Lecture notes: an antibody Fv against a peptidoglycan-binding domain-containing protein

The target is a peptidoglycan-binding domain-containing protein from Alphaproteobacteria, and the sequence used may be one domain of it: MDAVAGGRLGPGESGRLVEDLQADLAAFGYGLRVHGRYDDETRAVVGAFQRHWRQARVDGIADLETRGRLARLLRERV

The binder is an antibody Fv, numbered sequentially along each chain, and it started as: VH: EVKLVESGGGLVQPGGSLTLSCATSGFTIRNSPMYWVRQTPEKRLEWVAYILGGEDNKYYSDAVKGRFTISRDNAKNTLFLQMSRLKSEDTAVYYCARLISSYLAYWGQGTSVTVSS VL: DVVMTQTPLSLPVSLGDQASISCRSSQSLLDEDGISDLHWYLQKPGQSPKLLIYKASNRASGVPDRFSGSGSGTDFTLKISRVEAEDLGVYFCSQRIHSPTVTFGGGTKLEIK

A model of the two together, with the target as the first chain:
């Protein structure tokens, strides 16, 4: 999987990728609405996920590493 | 271990109704994005319905919109597909599947629905 | 809807052969990250589909390295370097670039000559 351009989701963005991120965060157990807009609530939840699962940089920005780790954890966790 | 088990399929006449269930374990269905996908007798796979976390975030393919309803019971970890006004083209094996990222990571074993006179 | 076209529809092989399956989409599957939203599933005889490759080239957990996916945009290939009996079944490509719509290829049946 190669990142070409962008590769991160952050405040002000909207669309399918943001919706899928929010759906994955909700499925993981976080309380947030799934509406496809990267709002303050979404940033806060991404930060919370990073504090526990990707501590190298906790900025509330869903880069490819953050998004990939979330998806992998969802596939592997019971 | 993640498991999905569909049930409720059977033989039904055109115009009839049927409710399918998908019992899940190994994850919390609450807020988990889920699909119903069907496999026709010609072995083609078609999406049917999609439910996101949160209220009223339900979507349907054009083929079933207005006739089918997706829902879930979070206390029982169960996903449902209520089907009404069934047609012969609804004949298929129906799968529930869990969406992770953009792909269907887990599928149940399927339940067979036959709509025939 | 995005149309997914697989070739061949049937692929007879001998065990140990290399196999190659093509999937083409009517629209680009590149998302805003430049990552192709193309996934492969294997349906073994009598079983439901199971995830094999996600996002064009990533093997799902437990998938042997003899499986490899490649391609980008609209043209994708699944290769099996040495076919084993457990690889037999029907392979489907799939895309979800425009949520919630998912479309699948028509399938490629891998079978013994």
């Amino acid at each position: 999987m190669d990142a070409v351009a962008g590769g991160r989701l952050g405040p002000g963005e909207s669309g399918r990728l943001v919706e899928d991120l929010q759906a994955d965060l909700a499925a993981f157990g976080y309380g947030l609405r799934v509406h496809g807009r990267y709002d303050d609530e979404t940033r806060a939840v991404v930060g919370a996920f990073q504090r526990h699962w990707r501590q190298a940089r906790v900025d509330g920005i869903a880069d490819l590493e953050t998004r990939g780790r979330l998806a992998r954890l969802l596939r592997e966790r019971v | 271990e993640v498991k999905l088990v569909e049930s409720g399929g059977g033989l039904v006449q055109p115009g009839g109704s049927l409710t399918l269930s998908c019992a899940t374990s190994g994850f919390t269905i609450r807020n988990s994005p889920m699909y119903w996908v069907r496999q026709t007798p010609e072995k083609r796979l078609e999406w049917v319905a999609y439910i996101l976390g949160g209220e009223d975030n339900k979507y349907y393919s054009d083929a079933v919109k207005g006739r089918f309803t997706i829902s879930r019971d979070n206390a029982k970890n169960t996903l449902f597909l209520q089907m009404s006004r069934l047609k012969s083209e609804d004949t298929a094996v129906y799968y529930c599947a869990r969406l992770i990222s953009s792909y269907l990571a887990y599928w149940g074993q399927g339940t067979s629905v036959t709509v025939s006179s | 809807d995005v149309v997914m076209t697989q070739t061949p529809l049937s692929l007879p092989v001998s065990l140990g052969d290399q196999a190659s399956i093509s999937c083409r989409s009517s629209q680009s599957l590149l998302d805003e990250d430049g990552i192709s939203d193309l996934h492969w599933y294997l349906q073994k005889p009598g079983q439901s589909p199971k995830l094999l490759i996600y996002k064009a080239s990533n093997r799902a957990s437990g998938v042997p390295d003899r499986f490899s996916g490649s391609g980008s945009g609209t043209d994708f290939t699944l290769k099996i370097s040495r076919v084993e009996a457990e690889d037999l079944g029907v392979y489907f490509c799939s895309q979800r670039i425009h949520s919630p719509t998912v479309t699948f290829g028509g399938g490629t049946k891998l079978e013994i000559k």

Nobody measured binding here; the structures and the effects of every edit are computed by a structure prediction model.

The first edit was VH R98S, in CDR-H3. This binder was predicted to bind as strongly as the starting design, which stayed the incumbent. Arg98 had only light contact with the target's Ala27 and Leu74, and Ser98 had no steady contact at all. Nearby, VH Ser32 came to rest on Ala27, and the side chain of VH Ser101 gained a hydrogen bond to the target's Asp24. The likely reason for the small effect is that Arg98 had little contact to lose.

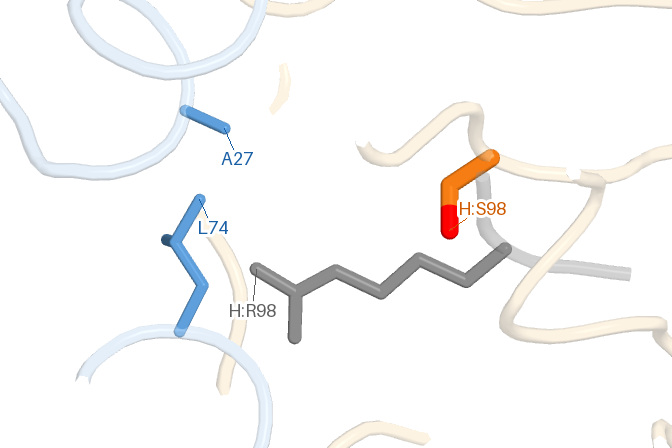
VH R98S near target residues Ala27 and Leu74, with the old side chain in gray, the new one in orange and the target in blue. Only one of the repeated predictions is pictured each time, with dashes for its possible hydrogen bonds; the description keeps to bonds found in a majority of the models.

VL R96S, in CDR-L3, was predicted to diminish affinity, and by a large margin, so the incumbent stayed. Arg96 formed a salt bridge with the target's Asp20, although it also sat close to the like-charged Arg16. For the serine variant the model gave no dependable placement, so its new contacts cannot be read. A plausible reason is charge: serine is neutral and cannot replace arginine as a partner for Asp20.

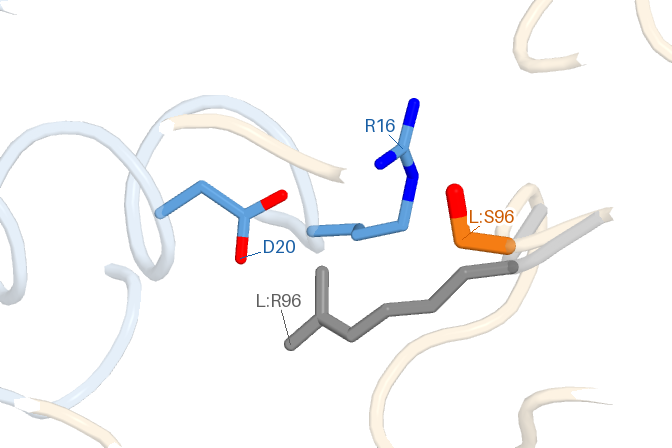
VL R96S, with the variant laid onto the earlier design's pose, near target residues Arg16 and Asp20.

With VH S102G, in CDR-H3, the binder's affinity for the target was predicted to rise by a large margin, and this variant became the incumbent. Ser102 had lightly touched the target's Arg16 and Asp20; Gly102 touched only Asp20. The whole pose shifted. VH Glu55 gained a salt bridge with the target's Arg37 and contact with His35, and VH Ile100 reached Ala27. In exchange, VH Leu52 left Glu19 and Val34, and the side chain of VL Asp33 lost its hydrogen bond to the backbone of Gly7. Glycine is smaller and more flexible, which may have let the loop settle differently.

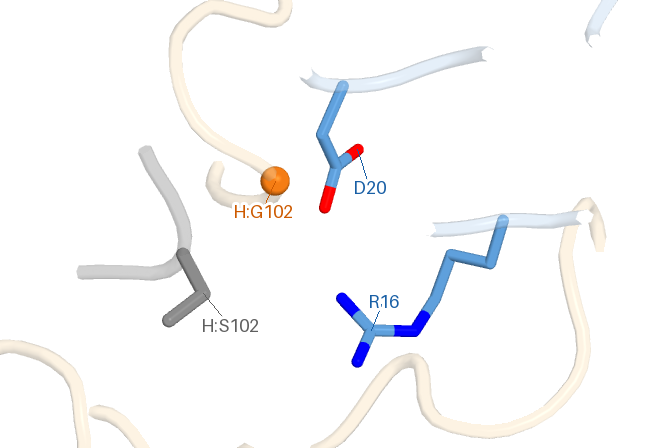
VH S102G near target residues Arg16 and Asp20.

The next edit was VL D37S, in CDR-L1. Predicted binding after it was about the same, and the incumbent was kept. Asp37 had made a salt bridge with the target's Arg16, whereas Ser37 only grazed that residue. VH Tyr50 and VH Leu52 gained contact with Glu19, and VH Tyr106 with Val78. The charge was perhaps dispensable because VL Asp31 still offered Arg16 a negative partner.

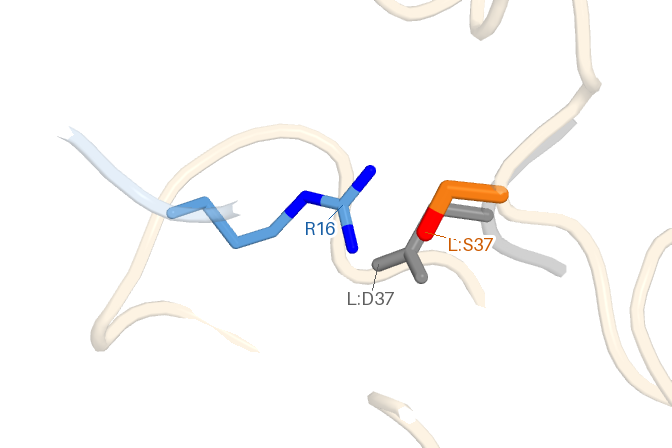
VL D37S near target residue Arg16.

VL D33V, also in CDR-L1, was tested on the same incumbent. This binder was predicted to bind more weakly, and it was not carried forward. Asp33 had held the target's Arg67 in a salt bridge. Val33 lay against Gly7 and Leu17 instead, and the pose shifted. VH Leu52 regained Glu19 and Val34 but left His35, while VH Tyr50 lost its hydrogen bond to Glu19. The simplest inference is that valine's greasy contacts did not make up for the lost charge pairing with Arg67.

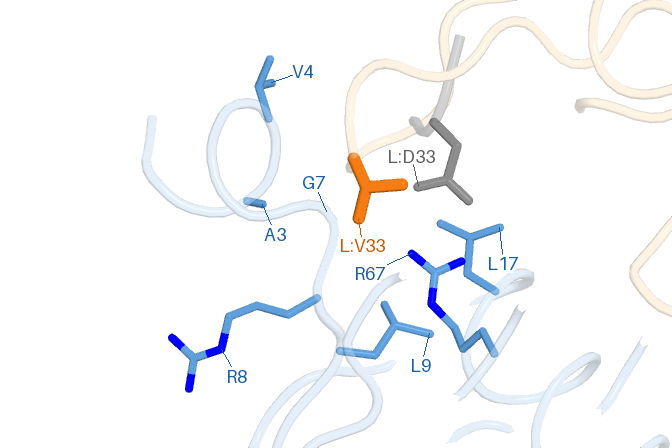
VL D33V near target residues Ala3, Val4, Gly7, Arg8, Leu9, Leu17 and Arg67.

VH L52W, in CDR-H2, was predicted to diminish affinity strongly, leaving the incumbent in place. Leu52 had rested on the target's His35; Trp52 lay against Val34 in a shifted pose. VH Ile100 gained Leu74 and VH Tyr103 gained a hydrogen bond to Arg75. However, VH Pro33 lost Val34, VH Tyr50 lost its hydrogen bond to Glu19, and VH Gly53 lost a backbone-to-backbone bond with Val34. Tryptophan is much bulkier than leucine, and that may have disturbed these neighbors.

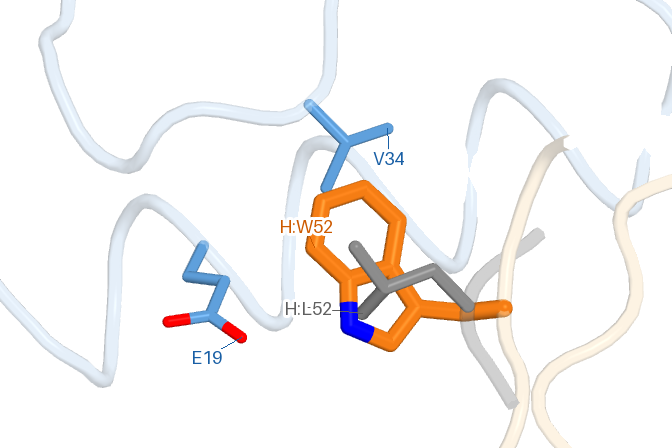
VH L52W, with the old binder laid onto the new pose, near target residues Glu19 and Val34.

With VH S101N, in CDR-H3, predicted affinity held steady, and the incumbent did not change. Ser101 had bonded to the target's Asp24 through both its backbone and its side chain. Asn101 kept the backbone bond, lost the side-chain one and lay against Ala71. Farther off, VH Glu55 lost its contacts with His35 and Arg37. The retained backbone bond may explain why the swap was tolerated.

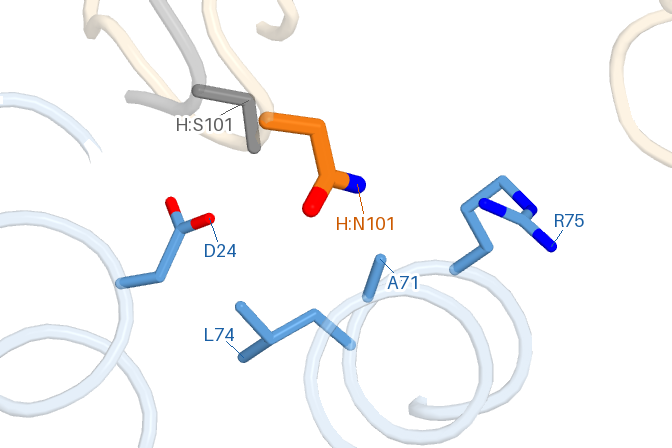
VH S101N near target residues Asp24, Ala71, Leu74 and Arg75.

Four edits then came together: VH P33S + VH S101G + VL E32D + VL S99L. Predicted binding was weaker, and the incumbent stayed. In CDR-H1, Pro33 had rested on the target's Ala23 and Val34, which Ser33 only grazed. Gly101 kept the backbone bond to Asp24 but had no side chain to make the second one. In CDR-L1, Asp32 touched Leu17 as lightly as Glu32 had. In CDR-L3, Leu99 lay against Arg16 and Glu19 but lost serine's hydrogen bond to Glu19. The backbone bond from VL Ile97 to Arg16 also disappeared. Several polar contacts went at once, which may have contributed, but the blame cannot be divided among the edits.

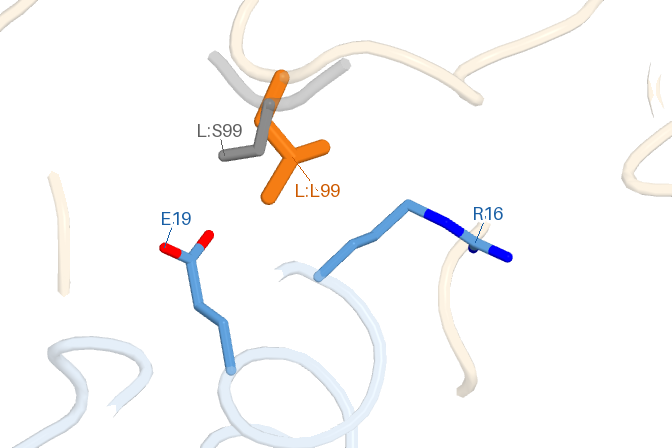
VL S99L near target residues Arg16 and Glu19.

VH G102A put a methyl group on the glycine in CDR-H3. This binder was predicted to bind far more weakly than the incumbent, which was retained. Gly102 had lightly touched the target's Asp20, and Ala102 lightly touched both Arg16 and Asp20. Those contacts do not explain so large a drop. Alanine's smaller backbone freedom is a possible cause.

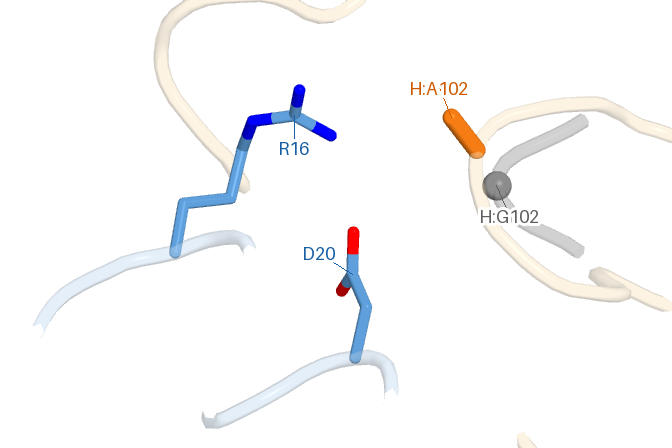
VH G102A, with the old binder laid onto the new pose, near target residues Arg16 and Asp20.

VL I97L, in CDR-L3, was predicted to enhance affinity, and it became the incumbent. Both Ile97 and Leu97 made a backbone hydrogen bond to the target's Arg16. Elsewhere VH Tyr50 gained contact with Glu19, while VL Ser99 no longer lay against Arg16. The two side chains are similarly greasy and differ mainly in shape, and the contacts do not make clear why leucine was preferred.

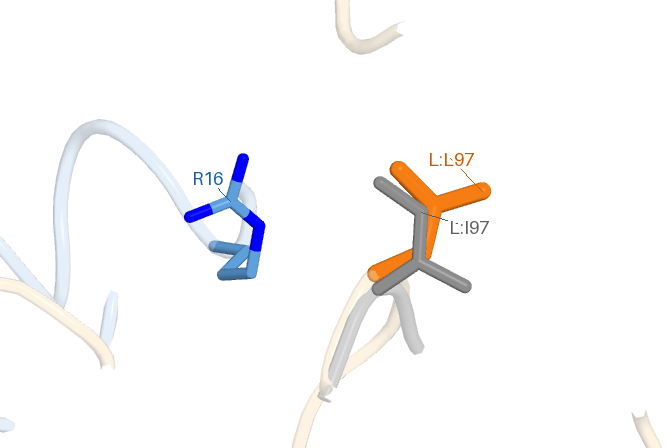
VL I97L near target residue Arg16.

The next variant carried VH S32A + VH A105I + VL D31S + VL D37S. With all four, predicted affinity rose, and the set was carried forward as the incumbent. In CDR-H1, Ala32 lightly touched the target's Ala27, where Ser32 had no steady contact. In CDR-H3, Ile105 gained contact with Arg75. In CDR-L1, both aspartates had formed salt bridges with Arg16; both serines made hydrogen bonds to it instead, and Ser31 also lay against Leu17. The pose shifted, and VH Asn31 gained a side-chain hydrogen bond to the backbone of Ala26. The larger Ile105 may have helped by adding contact, but the edits were not separated. D37S alone had earlier been neutral, on a different incumbent.

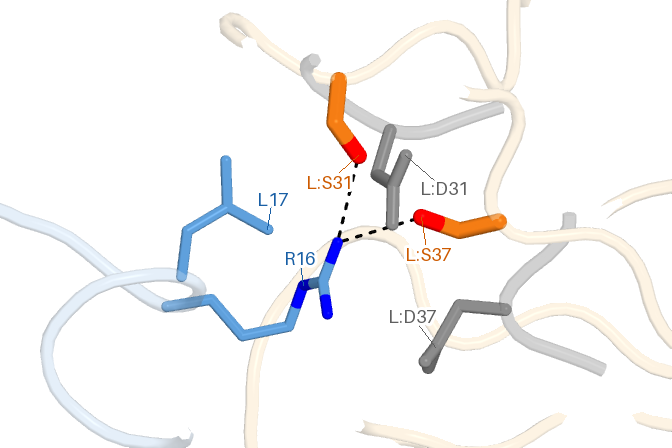
VL D31S and VL D37S near target residues Arg16 and Leu17.

Another combination followed: VH G53Y + VH S101D + VL S37D + VL R96G. Binding was predicted to be far weaker, and the incumbent stayed. Gly53 had grazed the target's Val34, Ser101 had its backbone bond to Asp24, and Ser37 had its hydrogen bond to Arg16. Arg96 had a salt bridge with Asp20 as well as contact with Arg16. The model found no dependable placement, so none of the new contacts can be read. Losing the positive charge at position 96 is a reasonable suspect, given the result for R96S, but the other three edits cannot be cleared.

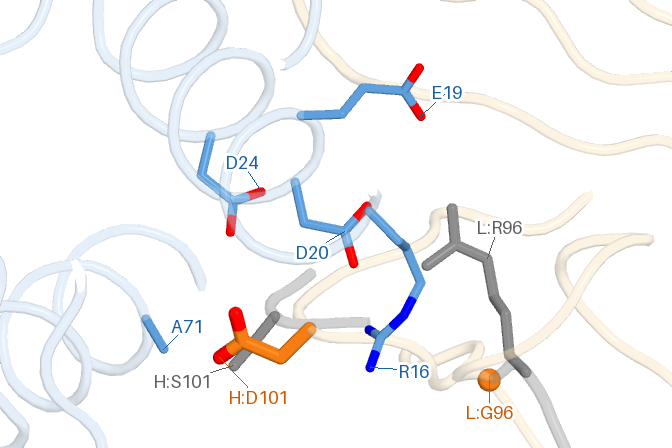
VH S101D and VL R96G, with the variant laid onto the earlier design's pose, near target residues Arg16, Glu19, Asp20, Asp24 and Ala71.

VH G102A was then tried again, now on the newer incumbent. This binder was predicted to bind far more weakly, and it was set aside. Glycine and alanine alike made only light contact with the target's Arg16 and Asp20. The pose shifted, though: VH Asn31 lost its contacts with Ala26, and VH Pro33 exchanged Ala23 for Val34. As before, alanine's reduced flexibility is a possible reason, not one the contacts prove.

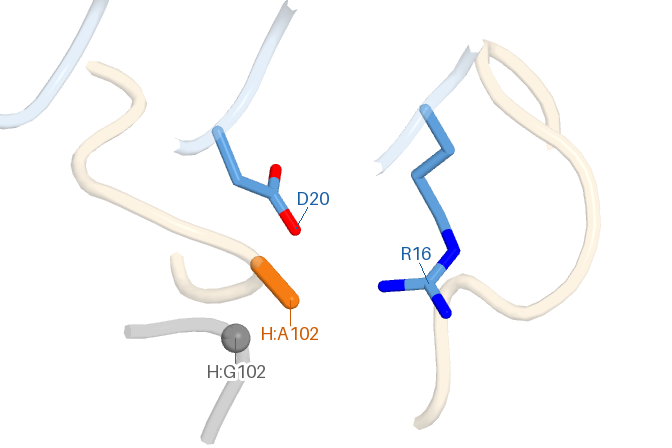
VH G102A on the newer incumbent, near target residues Arg16 and Asp20.

VH G26N + VH L52D + VH N57R + VL H98L was predicted to diminish affinity greatly, so the incumbent was kept. Leu52 had rested on the target's Glu19, Ala23 and Val34; Asp52 instead sat near the like-charged Glu19. Asn57, also in CDR-H2, had a side-chain hydrogen bond to the backbone of Val34, and Arg57 had no steady contact. Asn26 and Leu98 made only light contacts, as the residues before them had. Repulsion between Asp52 and Glu19 is a likely contributor, though the edits were not tested apart.

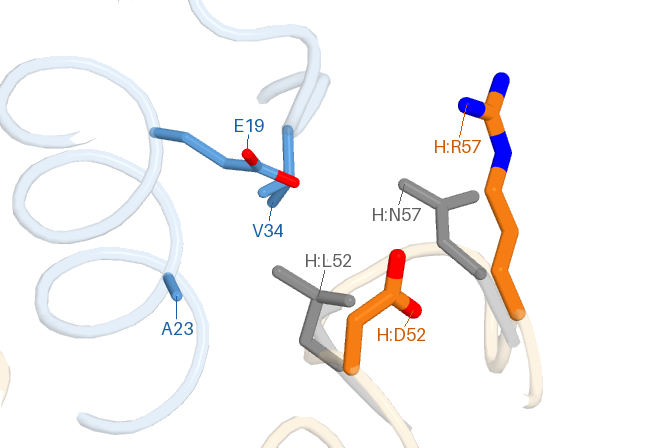
VH L52D and VH N57R near target residues Glu19, Ala23 and Val34.

With VL S99M, in CDR-L3, predicted affinity fell by a large margin, and the incumbent remained. Ser99 had lain against the target's Arg16 and formed a hydrogen bond to Glu19. Met99 only grazed Arg16. The hydrogen bonds from VL Ser31 and VL Ser37 to Arg16 were lost too, while VL Thr101 gained a backbone bond to it. Methionine is larger and its side chain is a poor hydrogen-bonding partner, which fits the loss of the polar contacts here.

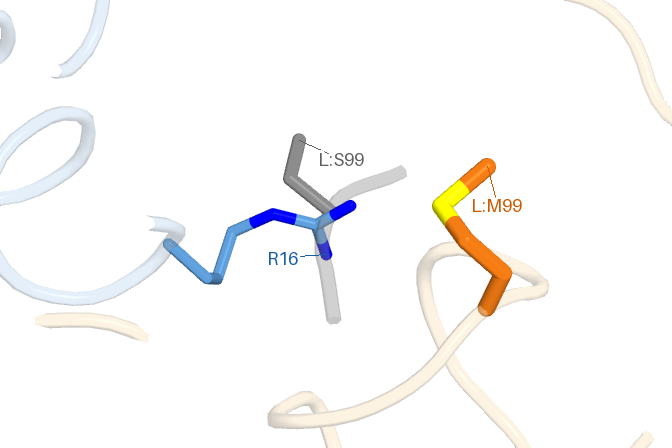
VL S99M, with the old binder laid onto the new pose, near target residue Arg16.

The next variant was VH G102S + VL S31D + VL S37N + VL T101W. Predicted binding was far weaker, and the incumbent stood. Ser102 lightly touched the target's Arg16 but no longer Asp20. Asp31 regained a salt bridge with Arg16 yet lost contact with Leu17, Asn37 kept a hydrogen bond to Arg16, and Trp101, like Thr101, had no steady contact. In the shifted pose VH Ile100 left Ala71 and Leu74. The return of serine at 102 may have hurt, since replacing it had helped before, but the combination does not isolate it.

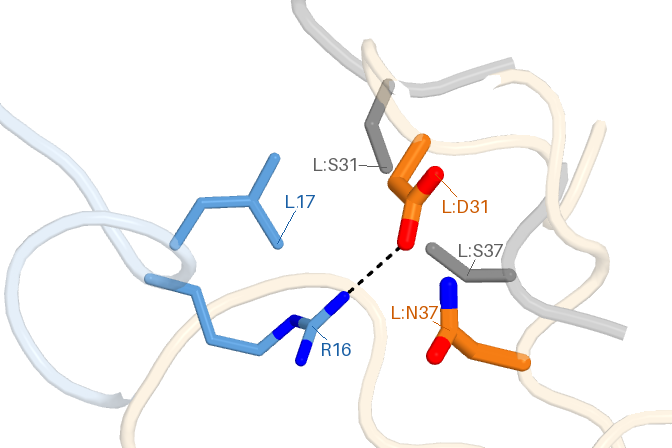
VL S31D and VL S37N near target residues Arg16 and Leu17.

The best design overall was therefore the incumbent carrying VH S32A, VH S102G, VH A105I, VL D31S, VL D37S and VL I97L, predicted to bind far more strongly than the starting design: VH: EVKLVESGGGLVQPGGSLTLSCATSGFTIRNAPMYWVRQTPEKRLEWVAYILGGEDNKYYSDAVKGRFTISRDNAKNTLFLQMSRLKSEDTAVYYCARLISGYLIYWGQGTSVTVSS VL: DVVMTQTPLSLPVSLGDQASISCRSSQSLLSEDGISSLHWYLQKPGQSPKLLIYKASNRASGVPDRFSGSGSGTDFTLKISRVEAEDLGVYFCSQRLHSPTVTFGGGTKLEIK

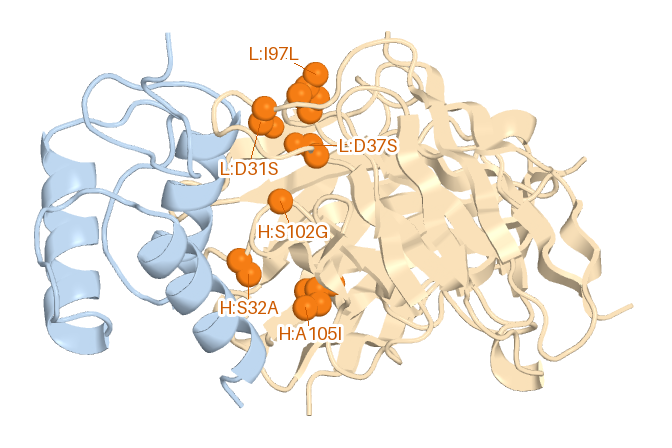
The whole final complex, with the target in pale blue, the binder in pale orange and the side chains that differ from the start as orange spheres.

What does this target want from a binder? The predictions favor glycine at VH 102 most clearly: it improved on serine, and alanine failed on two incumbents. They favor a positive charge at VL 96 to pair with the target's Asp20, and a negative one at VL 33 to pair with Arg67. At VL 99 a small polar residue suits Arg16 and Glu19; methionine was costly alone, and leucine came in a weaker combination. At VH 52 a medium-sized greasy side chain is favored, since tryptophan was too much and aspartate, in a group, sat near Glu19. Leucine is preferred over isoleucine at VL 97. Serines at VL 31 and 37 and isoleucine at VH 105 belong to the best design, but their separate shares are unknown. VH 98 appears tolerant, as does VH 101 toward asparagine, where the backbone bond to Asp24 persists. The main things to avoid are bulk at VH 52, any side chain at VH 102, and the loss of charges that are already paired.